Reading a Three-Helix Minibinder Against an Archaeal Initiation Factor

The target is translation initiation factor 1A from Archaea, a small protein that helps the ribosome begin translation. The binder is an 84-residue, three-helix minibinder.

Target sequence: MGKRQIKNESALKKIKLPETQEEMFGRVIKMMGGENVMVKCSDNIARRGRIRGKLKRRVWIRDNDVVIIAPWEFGKEQRGDILWRYTLPQVDWLKQNKYIPLDF
Starting design: HYTPEQIERIKAAYDLYEVYSDFFYSKASKGELEKMSPEELREFINQLRELADFFRREVGEKAAVQIMLLEDMVEELEEVLANQ

In silico complex, binder last:
């Protein structure tokens, strides 16, 4: 009981959430090769995402990962920047705390 | 609230954003930023700043993430330049 709670608090101490109006949750639905992934965003729009920021250098994104994506305002295609990737325990935490629906 | 000419310029700016960010992250992931000359670093910093300024003027808060990412690239390049 206490050990799980302490580890969860330590693992969750810096859980990133969407910070600006444009940032939203999404789920990776397809790897597109190179550094591109297709993301079904929380507004139900599929967007081509690229991994950006500090995430680019140390994190792999896989099929079914939950991410934070910031859509581009304009572009030739639906595109966005991926700023964060959640681990499975973090996704469970997001669901338990109602940041994303249970069937996300 | 955008004219067709404005939309075309903004789309071109997103094309530049893709080119500049791909170049930056490729170099950064390979540890190759410090291999750029001071002249190359200064030129790239200017290009990134000009693009961030363009987004701030022409798109505003809808480009806040892209502006932040461009400014983060500038900050990292300035650190590389200062260490040369």
């Amino acid at each position: 009981m206490g050990k799980r709670q302490i580890k969860n608090e330590s693992a969750l101490k810096k859980i990133k959430l969407p910070e600006t109006q444009e940032e939203m949750f999404g789920r990776v639905i397809k790897m597109m090769g190179g550094e591109n992934v297709m993301v079904k965003c929380s507004d139900n729009i599929a967007r081509r995402g690229r991994i950006r920021g500090k995430l680019k250098r140390r994190v792999w994104i896989r099929d079914n990962d939950v991410v934070i994506i910031a859509p581009w305002e304009f572009g030739k295609e639906q595109r966005g920047d991926i700023l964060w990737r959640y681990t499975l325990p973090q996704v469970d935490w997001l669901k338990q705390n109602k940041y994303i629906p249970l069937d996300f | 609230h955008y004219t067709p000419e404005q939309i075309e310029r903004i789309k071109a700016a997103y094309d530049l954003y893709e080119v500049y960010s791909d170049f930056f992250y490729s170099k950064a992931s390979k540890g190759e930023l410090e291999k750029m000359s001071p002249e190359e670093l200064r030129e790239f910093i200017n290009q990134l700043r000009e693009l961030a300024d363009f987004f701030r003027r022409e798109v505003g808060e809808k480009a806040a993430v892209q502006i932040m990412l461009l400014e983060d690239m500038v900050e990292e390049l300035e650190e590389v330049l200062a260490n040369q």

Structures and outcomes here are computed, not measured: a structure prediction model's interface confidence stands in for the effect of each mutation.

In the starting model, the binder lays helices 1 and 3 on the target. Near its N-terminus, Y2, I7 and I10 rest on the target's F74. Further along helix 1, Y14 and Y17 reach the target's W72, while E18, D22 and Y25 face its arginine-rich stretch around R50 and R52. On helix 3, V65 and L69 cover the target's L83, Q66 hydrogen-bonds to D81, and E76 pairs with R57. Each mutant below is compared with the current lead, the best design so far.

In what direction, if any, would Y17I/V65S move binding to the target?

Result: Downward, and by a large predicted margin; the lead stays. In the lead, Y17 packs on the target's W72 and hydrogen-bonds to D81, while V65 nestles against E22, E23, A70 and L83. The mutant has no reliable modelled placement. Probably isoleucine's inability to hydrogen-bond to D81 and serine's smaller, more polar side chain both hurt, but the pair can't be separated.

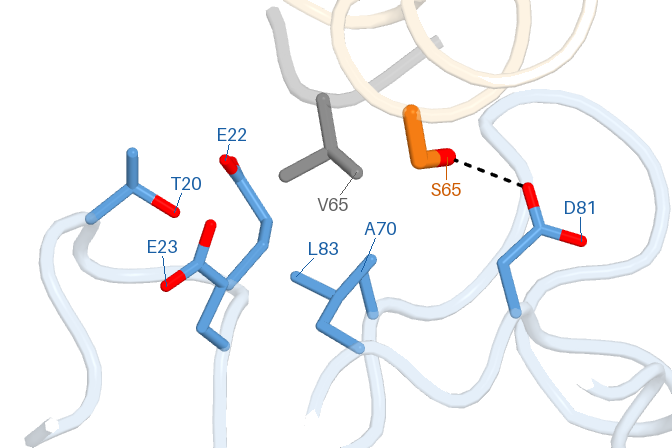
V65S, with the old side chain in gray, the new one in orange and target residues T20, E22, E23, A70, D81 and L83 in blue. Each close-up shows one of several predicted models, with close polar atoms joined by dashes; the discussion ignores those that don't recur across predictions.

Label the I10N/V59A variant as gain, loss, or neutral with respect to binding.

Result: Loss, as predicted; the lead stays. I10 on helix 1 packs on the target's F74, and N10 still touches it. V59, on helix 2, loses its contact with E73 once cut back to alanine. Y14's hydrogen bond to the backbone of E73 also disappears, as does D22's salt bridge with R52. A likely reason is that polar asparagine suits an aromatic ring less well than isoleucine does.

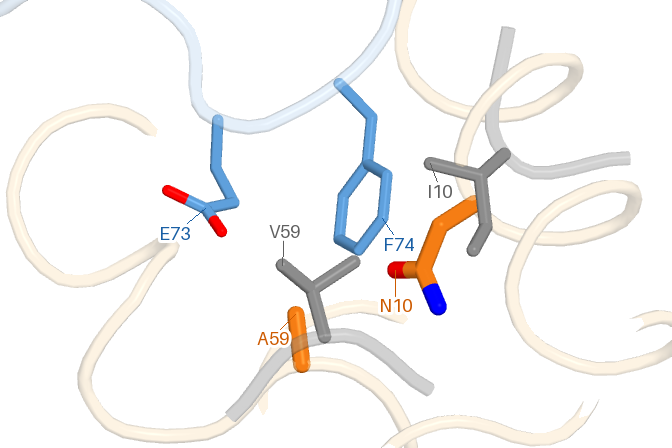
I10N and V59A beside the target's E73 and F74.

Judge the F44L/A64S variant: does binding to the target drop?

Result: Yes, it is predicted to drop, and the lead stays. F44 on helix 2 touches nothing on the target, before or after. A64, on helix 3, only grazes E22, and S64 grazes T20 instead. Elsewhere, D22 loses its salt bridge with R52 and Y25 its hydrogen bond to the backbone of G53, while S21 gains one to R50 and Q66 packs on W72. Those losses fit the drop, but the contacts don't show how these mutations would cause them.

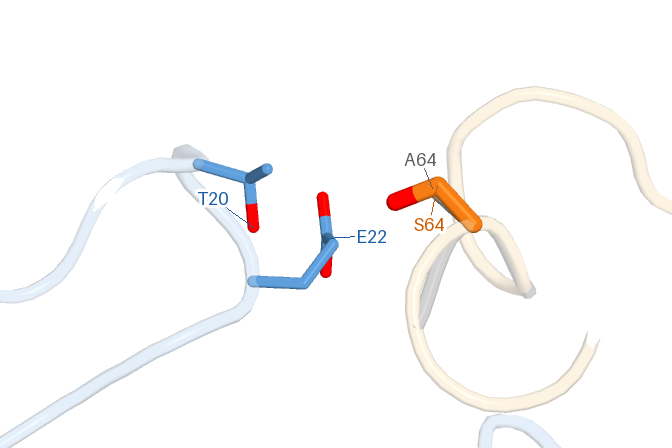
A64S near the target's T20 and E22.

In what direction, if any, would A64E/V65Y move binding to the target?

Result: Sharply downward, by prediction, so the lead is unchanged. The two residues are neighbors on helix 3, facing the target's acidic E22 and E23, with V65 also on A70 and L83. No trustworthy pose comes back. Plausibly, E64 brings negative charge toward negative charge and Y65 is too bulky for valine's place; either could be enough.

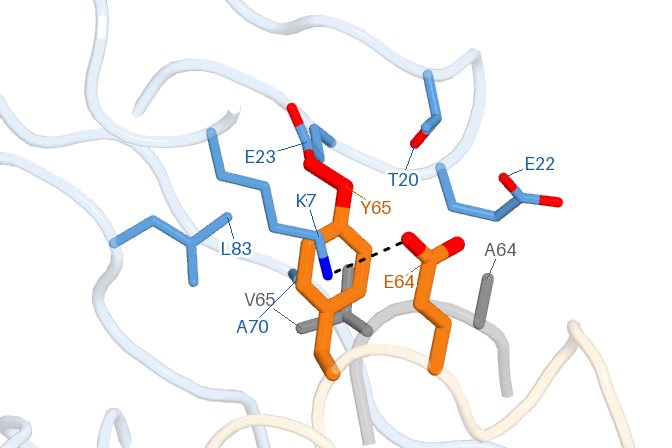
V65Y and A64E, with the target's K7, T20, E22, E23, A70 and L83.

Label the E34P/D72E variant as gain, loss, or neutral with respect to binding.

Result: Gain, as predicted, and both mutations enter the current lead. E34 sits in the loop between helices 1 and 2, clear of the target, and P34 does too. On helix 3, D72 makes no contact, while the longer E72 comes lightly near G53 and K54. Q66 now also packs on W72, and E61 hydrogen-bonds to Q21. Proline may stiffen the loop, but the contacts can't confirm that.

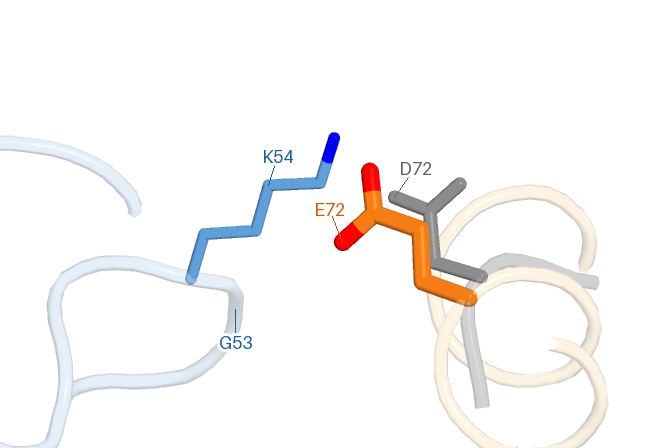
D72E near the target's G53 and K54.

Judge the I7T/D53A variant: does binding to the target drop?

Result: Yes, it drops a long way in the prediction, and the lead stays. T7 still touches the target's F74, as I7 did, and position 53 on helix 2 has no contact either way. Farther along helix 1, D22 loses R52, and Y25 loses both R52 and its hydrogen bond to the backbone of G53; E72 picks up R52 instead. Threonine, smaller and more polar than isoleucine, probably makes a weaker partner for F74.

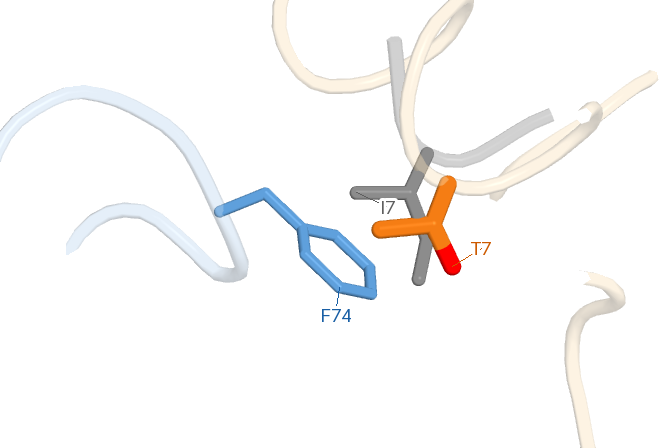
I7T against the target's F74.

In what direction, if any, would A63L/Q66I move binding to the target?

Result: Downward, according to the model; the lead stays. Q66 packs on the target's W72 and hydrogen-bonds to D81, whereas I66 makes no steady contact. L63, in the loop before helix 3, gains packing on E73, but V59 loses that same residue and E61 loses Q21. The likely cost is at position 66, since isoleucine's side chain cannot hydrogen-bond to D81.

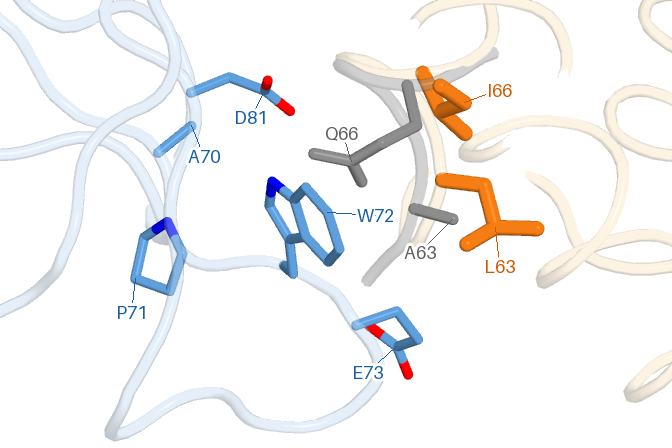
Q66I and A63L, with the target's A70, P71, W72, E73 and D81.

Label the E61R/V65L variant as gain, loss, or neutral with respect to binding.

Result: Loss, and a large one by prediction; the lead stays. E61 hydrogen-bonds to the target's Q21, and V65 packs on E23, A70 and L83. The mutant gives no dependable pose. Leucine is as greasy as valine, so if position 65 is at fault, its extra size is the likelier problem. The effect of E61R is not isolated here.

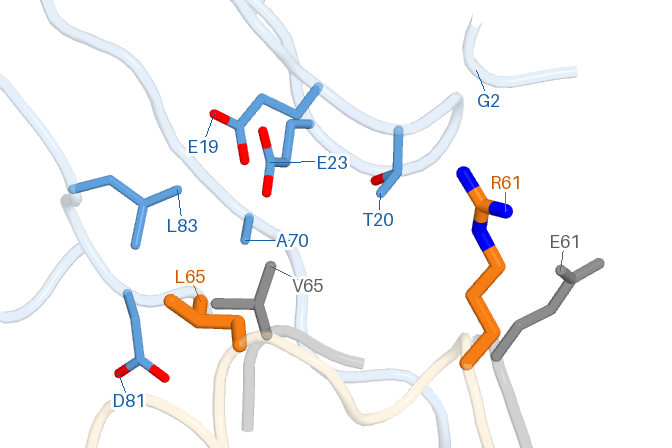
V65L and E61R, with the target's G2, E19, T20, E23, A70, D81 and L83.

Judge the Y14D/E76M variant: does binding to the target drop?

Result: Yes, the predicted drop is large, and the lead stays. Y14 on helix 1 packs on W72, E73 and F74 and hydrogen-bonds to the backbone of E73; E76 on helix 3 forms a salt bridge with R57. The model finds no firm placement for the mutant. Aspartate offers no aromatic surface and brings negative charge close to E73, while methionine cannot pair with R57.

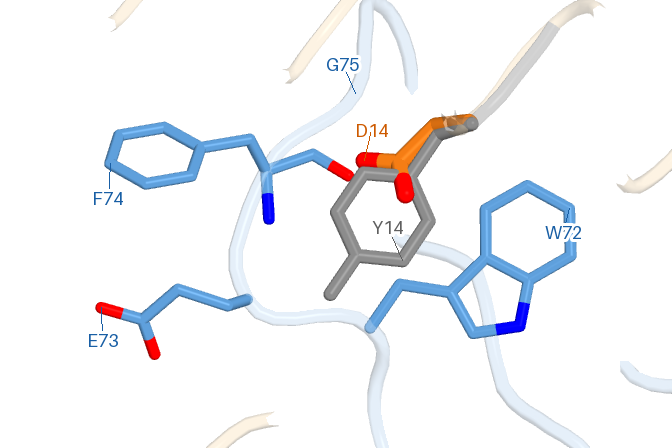
Y14D, laid onto the earlier design's pose, near the target's W72, E73, F74 and G75.

In what direction, if any, would E61R/E76Q move binding to the target?

Result: No direction; predicted binding stays about where it was, and the lead is kept. R61 trades the hydrogen bond to Q21 for light touches on Q21 and E22, and Q76 gives up the salt bridge with R57. That bridge may therefore add little, unless R61's positive charge near E22 makes up for it. E61R being tolerated here also shifts suspicion for the earlier E61R/V65L loss toward V65L.

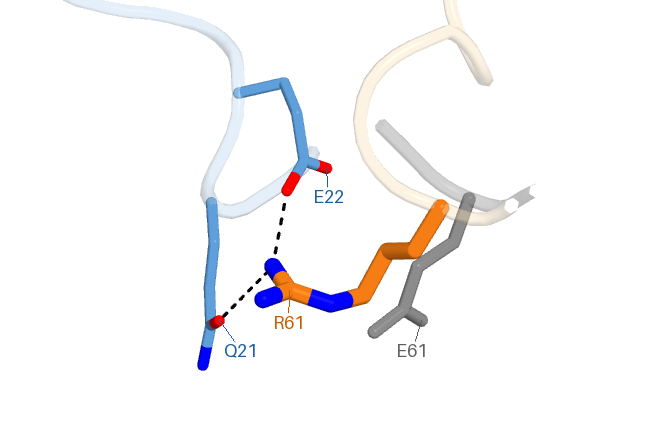
E61R beside the target's Q21 and E22.

Label the S29A/L69K variant as gain, loss, or neutral with respect to binding.

Result: Loss, again large in the prediction; the lead stays. S29, near the end of helix 1, has no steady contact. L69 on helix 3 packs on the target's R52, D81 and L83, and the mutant has no reliable pose. Lysine probably suits this spot poorly because it brings positive charge toward R52 and puts a charged group where leucine met L83.

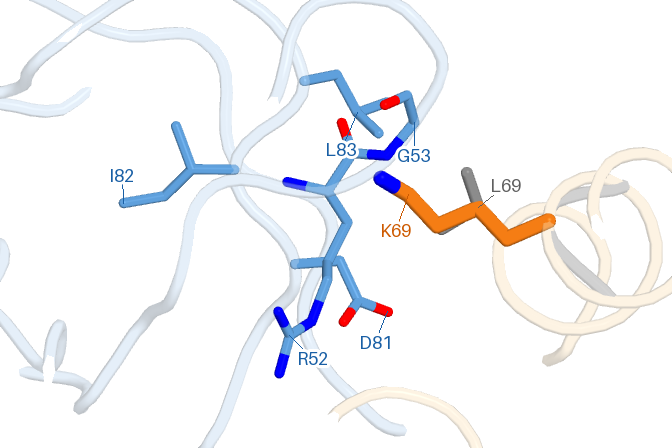
L69K, laid onto the earlier design's pose, near the target's R52, G53, D81, I82 and L83.

Judge the E43S/F54K variant: does binding to the target drop?

Result: No, it is predicted to climb, and both mutations join the current lead. Both positions are on helix 2, and neither touches the target before or after. Elsewhere, Y25 shifts its packing from R52 to R50, E72 bridges to R52 in place of D22, and E18 loses W72. This mixed set of changes does not explain the gain.

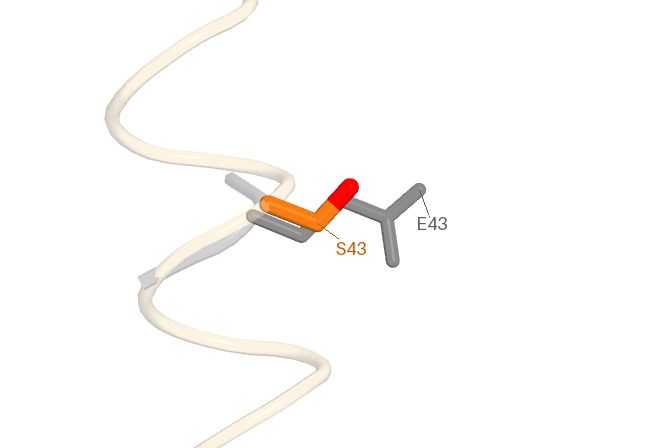
E43S, with no target residue close enough to be drawn.

In what direction, if any, would Y14D/A64G move binding to the target?

Result: Steeply downward, by prediction; the lead holds. Y14D returns with a different partner. Again Y14's packing on W72, E73 and F74 and its hydrogen bond to the backbone of E73 are at stake, and again no reliable pose appears. A64 only brushed E22, so losing the tyrosine is the likelier cause, though A64G is not tested alone.

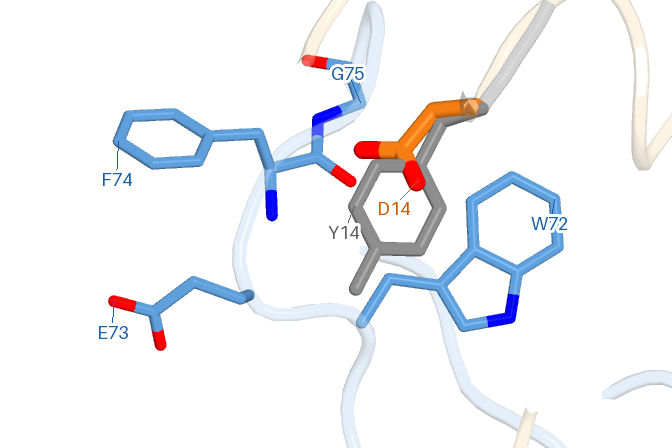
Y14D, laid onto the earlier design's pose, with the target's W72, E73, F74 and G75.

Label the K35L/E61Q variant as gain, loss, or neutral with respect to binding.

Result: Gain, as predicted, and both mutations are carried forward. Position 35, in the loop after helix 1, stays off the target. Position 61 lightly touches E22 before and after, but glutamine removes a negative charge beside that acidic residue, which may help. E18 regains W72, D22 regains R52, and Y25 returns from R50 to R52, while E72 lets go of R52.

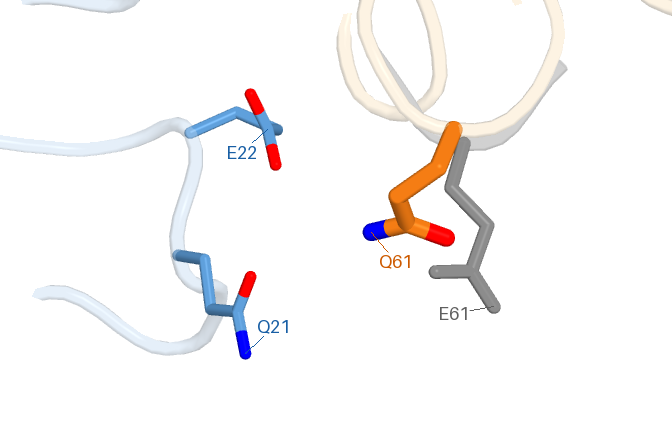
E61Q near the target's Q21 and E22.

Judge the S29E/E76Y variant: does binding to the target drop?

Result: No, it holds steady in the prediction, and the lead stays as it was. E29 forms a salt bridge with the target's K56 but also sits close to its like-charged E35. Y76 loses the salt bridge with R57 and packs on L55 instead. These gains and losses may simply cancel.

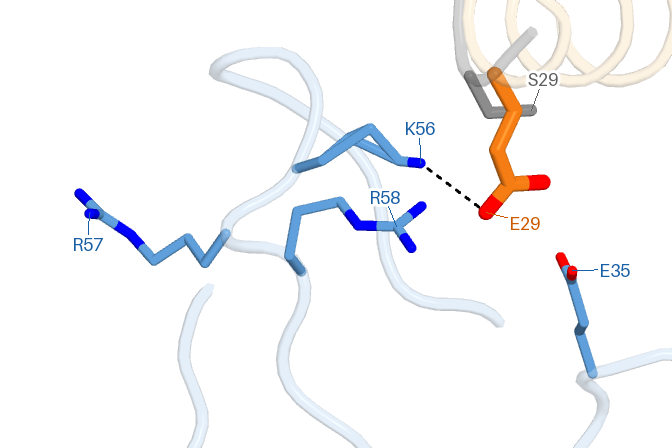
S29E, with the target's E35, K56, R57 and R58.

In what direction, if any, would Y2F/S21H move binding to the target?

Result: Downward, with a large predicted loss; the lead stays. F2 keeps its packing on the target's F74. S21, which only brushed R52, becomes a histidine packed on R50, and the whole pose shifts. D22 loses R52, while E18 reaches R48 and E72 reaches R52. The bulkier histidine may crowd this part of helix 1, but Y2F isn't cleared by this pairing.

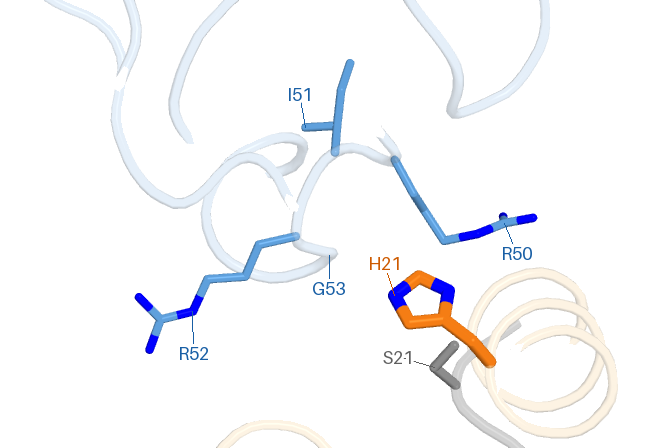
S21H near the target's R50, I51, R52 and G53.

Label the Y14V/Q66N variant as gain, loss, or neutral with respect to binding.

Result: Loss, predicted to be large; the lead stays. Y14 covers W72, E73 and F74 and hydrogen-bonds to the backbone of E73; Q66 packs on W72 and hydrogen-bonds to D81. No confident placement survives. Valine is greasy but neither aromatic nor able to make that side-chain hydrogen bond, and asparagine may be too short to replace glutamine.

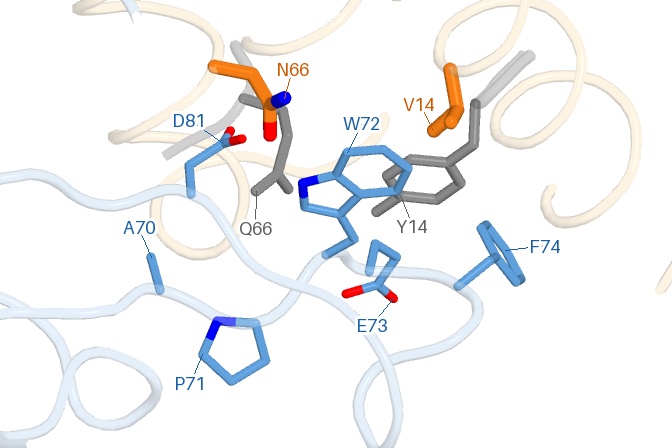
Y14V and Q66N, with the target's A70, P71, W72, E73, F74 and D81.

Judge the I7M/K62E variant: does binding to the target drop?

Result: Yes, and the predicted drop is large, so the lead stays. M7 still packs on F74, and E62, in the loop before helix 3, still packs on E73. D22 loses R52, and Y25 leaves R52 and the backbone of G53 for E35. The likeliest problem is E62, which sets a negative charge against E73 where lysine had a positive one.

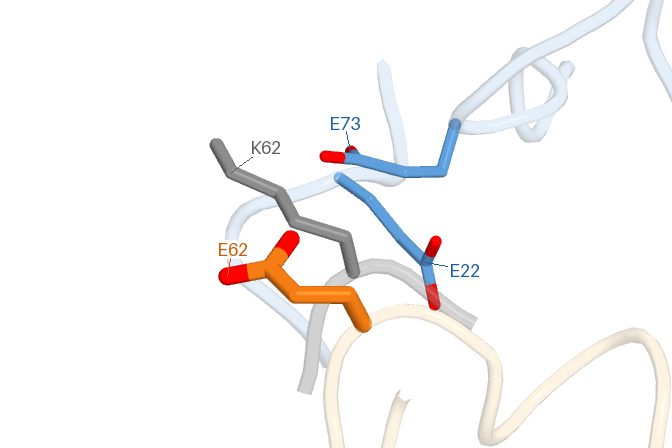
K62E beside the target's E22 and E73.

In what direction, if any, would Y25W/V65G move binding to the target?

Result: Downward, by prediction, and the lead is unchanged. W25 keeps the packing on R52, G53 and K56 and adds R57, but loses tyrosine's hydrogen bond to the backbone of G53. G65 only grazes E23 and A70. New contacts from S21, Q66 and M68 don't make up the difference. Glycine's lack of a side chain is a likely cost, though the tryptophan may share it.

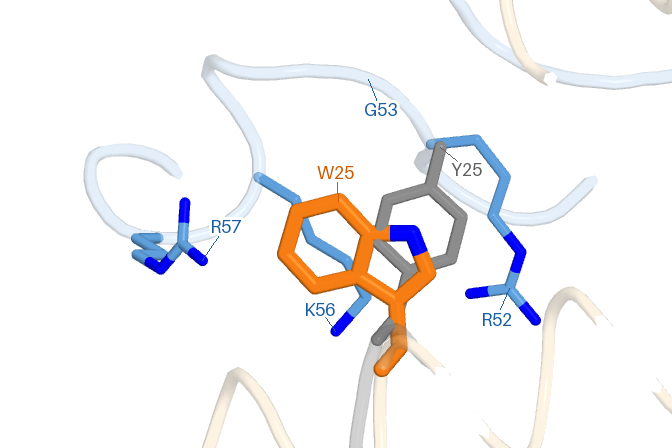
Y25W, with the target's R52, G53, K56 and R57.

The overall best is therefore the starting design plus E34P/D72E/E43S/F54K/K35L/E61Q, predicted to bind far better than the start.

Final design: HYTPEQIERIKAAYDLYEVYSDFFYSKASKGELPLMSPEELRSFINQLRELADKFRREVGQKAAVQIMLLEEMVEELEEVLANQ

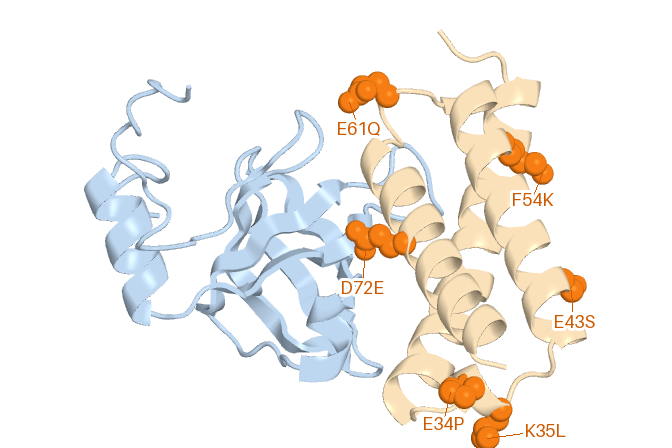
The whole final complex, with the target in pale blue, the binder in pale orange and the side chains that differ from the start as orange spheres.

What does this target want from a binder? The predictions favor an aromatic and greasy face on helix 1. Y14 is the clearest case: aspartate, tried twice, and valine all come with large losses, so keep an aromatic side chain that can also hydrogen-bond. Y17 seems to play a similar role beside W72 and D81, on thinner evidence. Against F74, keep I7 and I10; threonine, methionine and asparagine there all sit in losing pairs.

On helix 3, V65 looks closely fitted, since serine, tyrosine, leucine and glycine all appear in losing mutants. Keep Q66 for W72 and D81, and a greasy residue at 69. Near the target's E22 and E73, avoid added negative charge: K62 looks well placed, and glutamine at 61 belongs to a winning pair. Acidic D22 suits R50 and R52, though its bridge to R52 comes and goes even between improving designs. Position 76 is more forgiving, as glutamine and tyrosine are both tolerated in neutral pairs.

Finally, four of the six winning mutations, at 34, 35, 43 and 54, never touch the target. Positions off the interface are worth exploring, but they aren't automatically safe, and the contacts alone do not say why these help.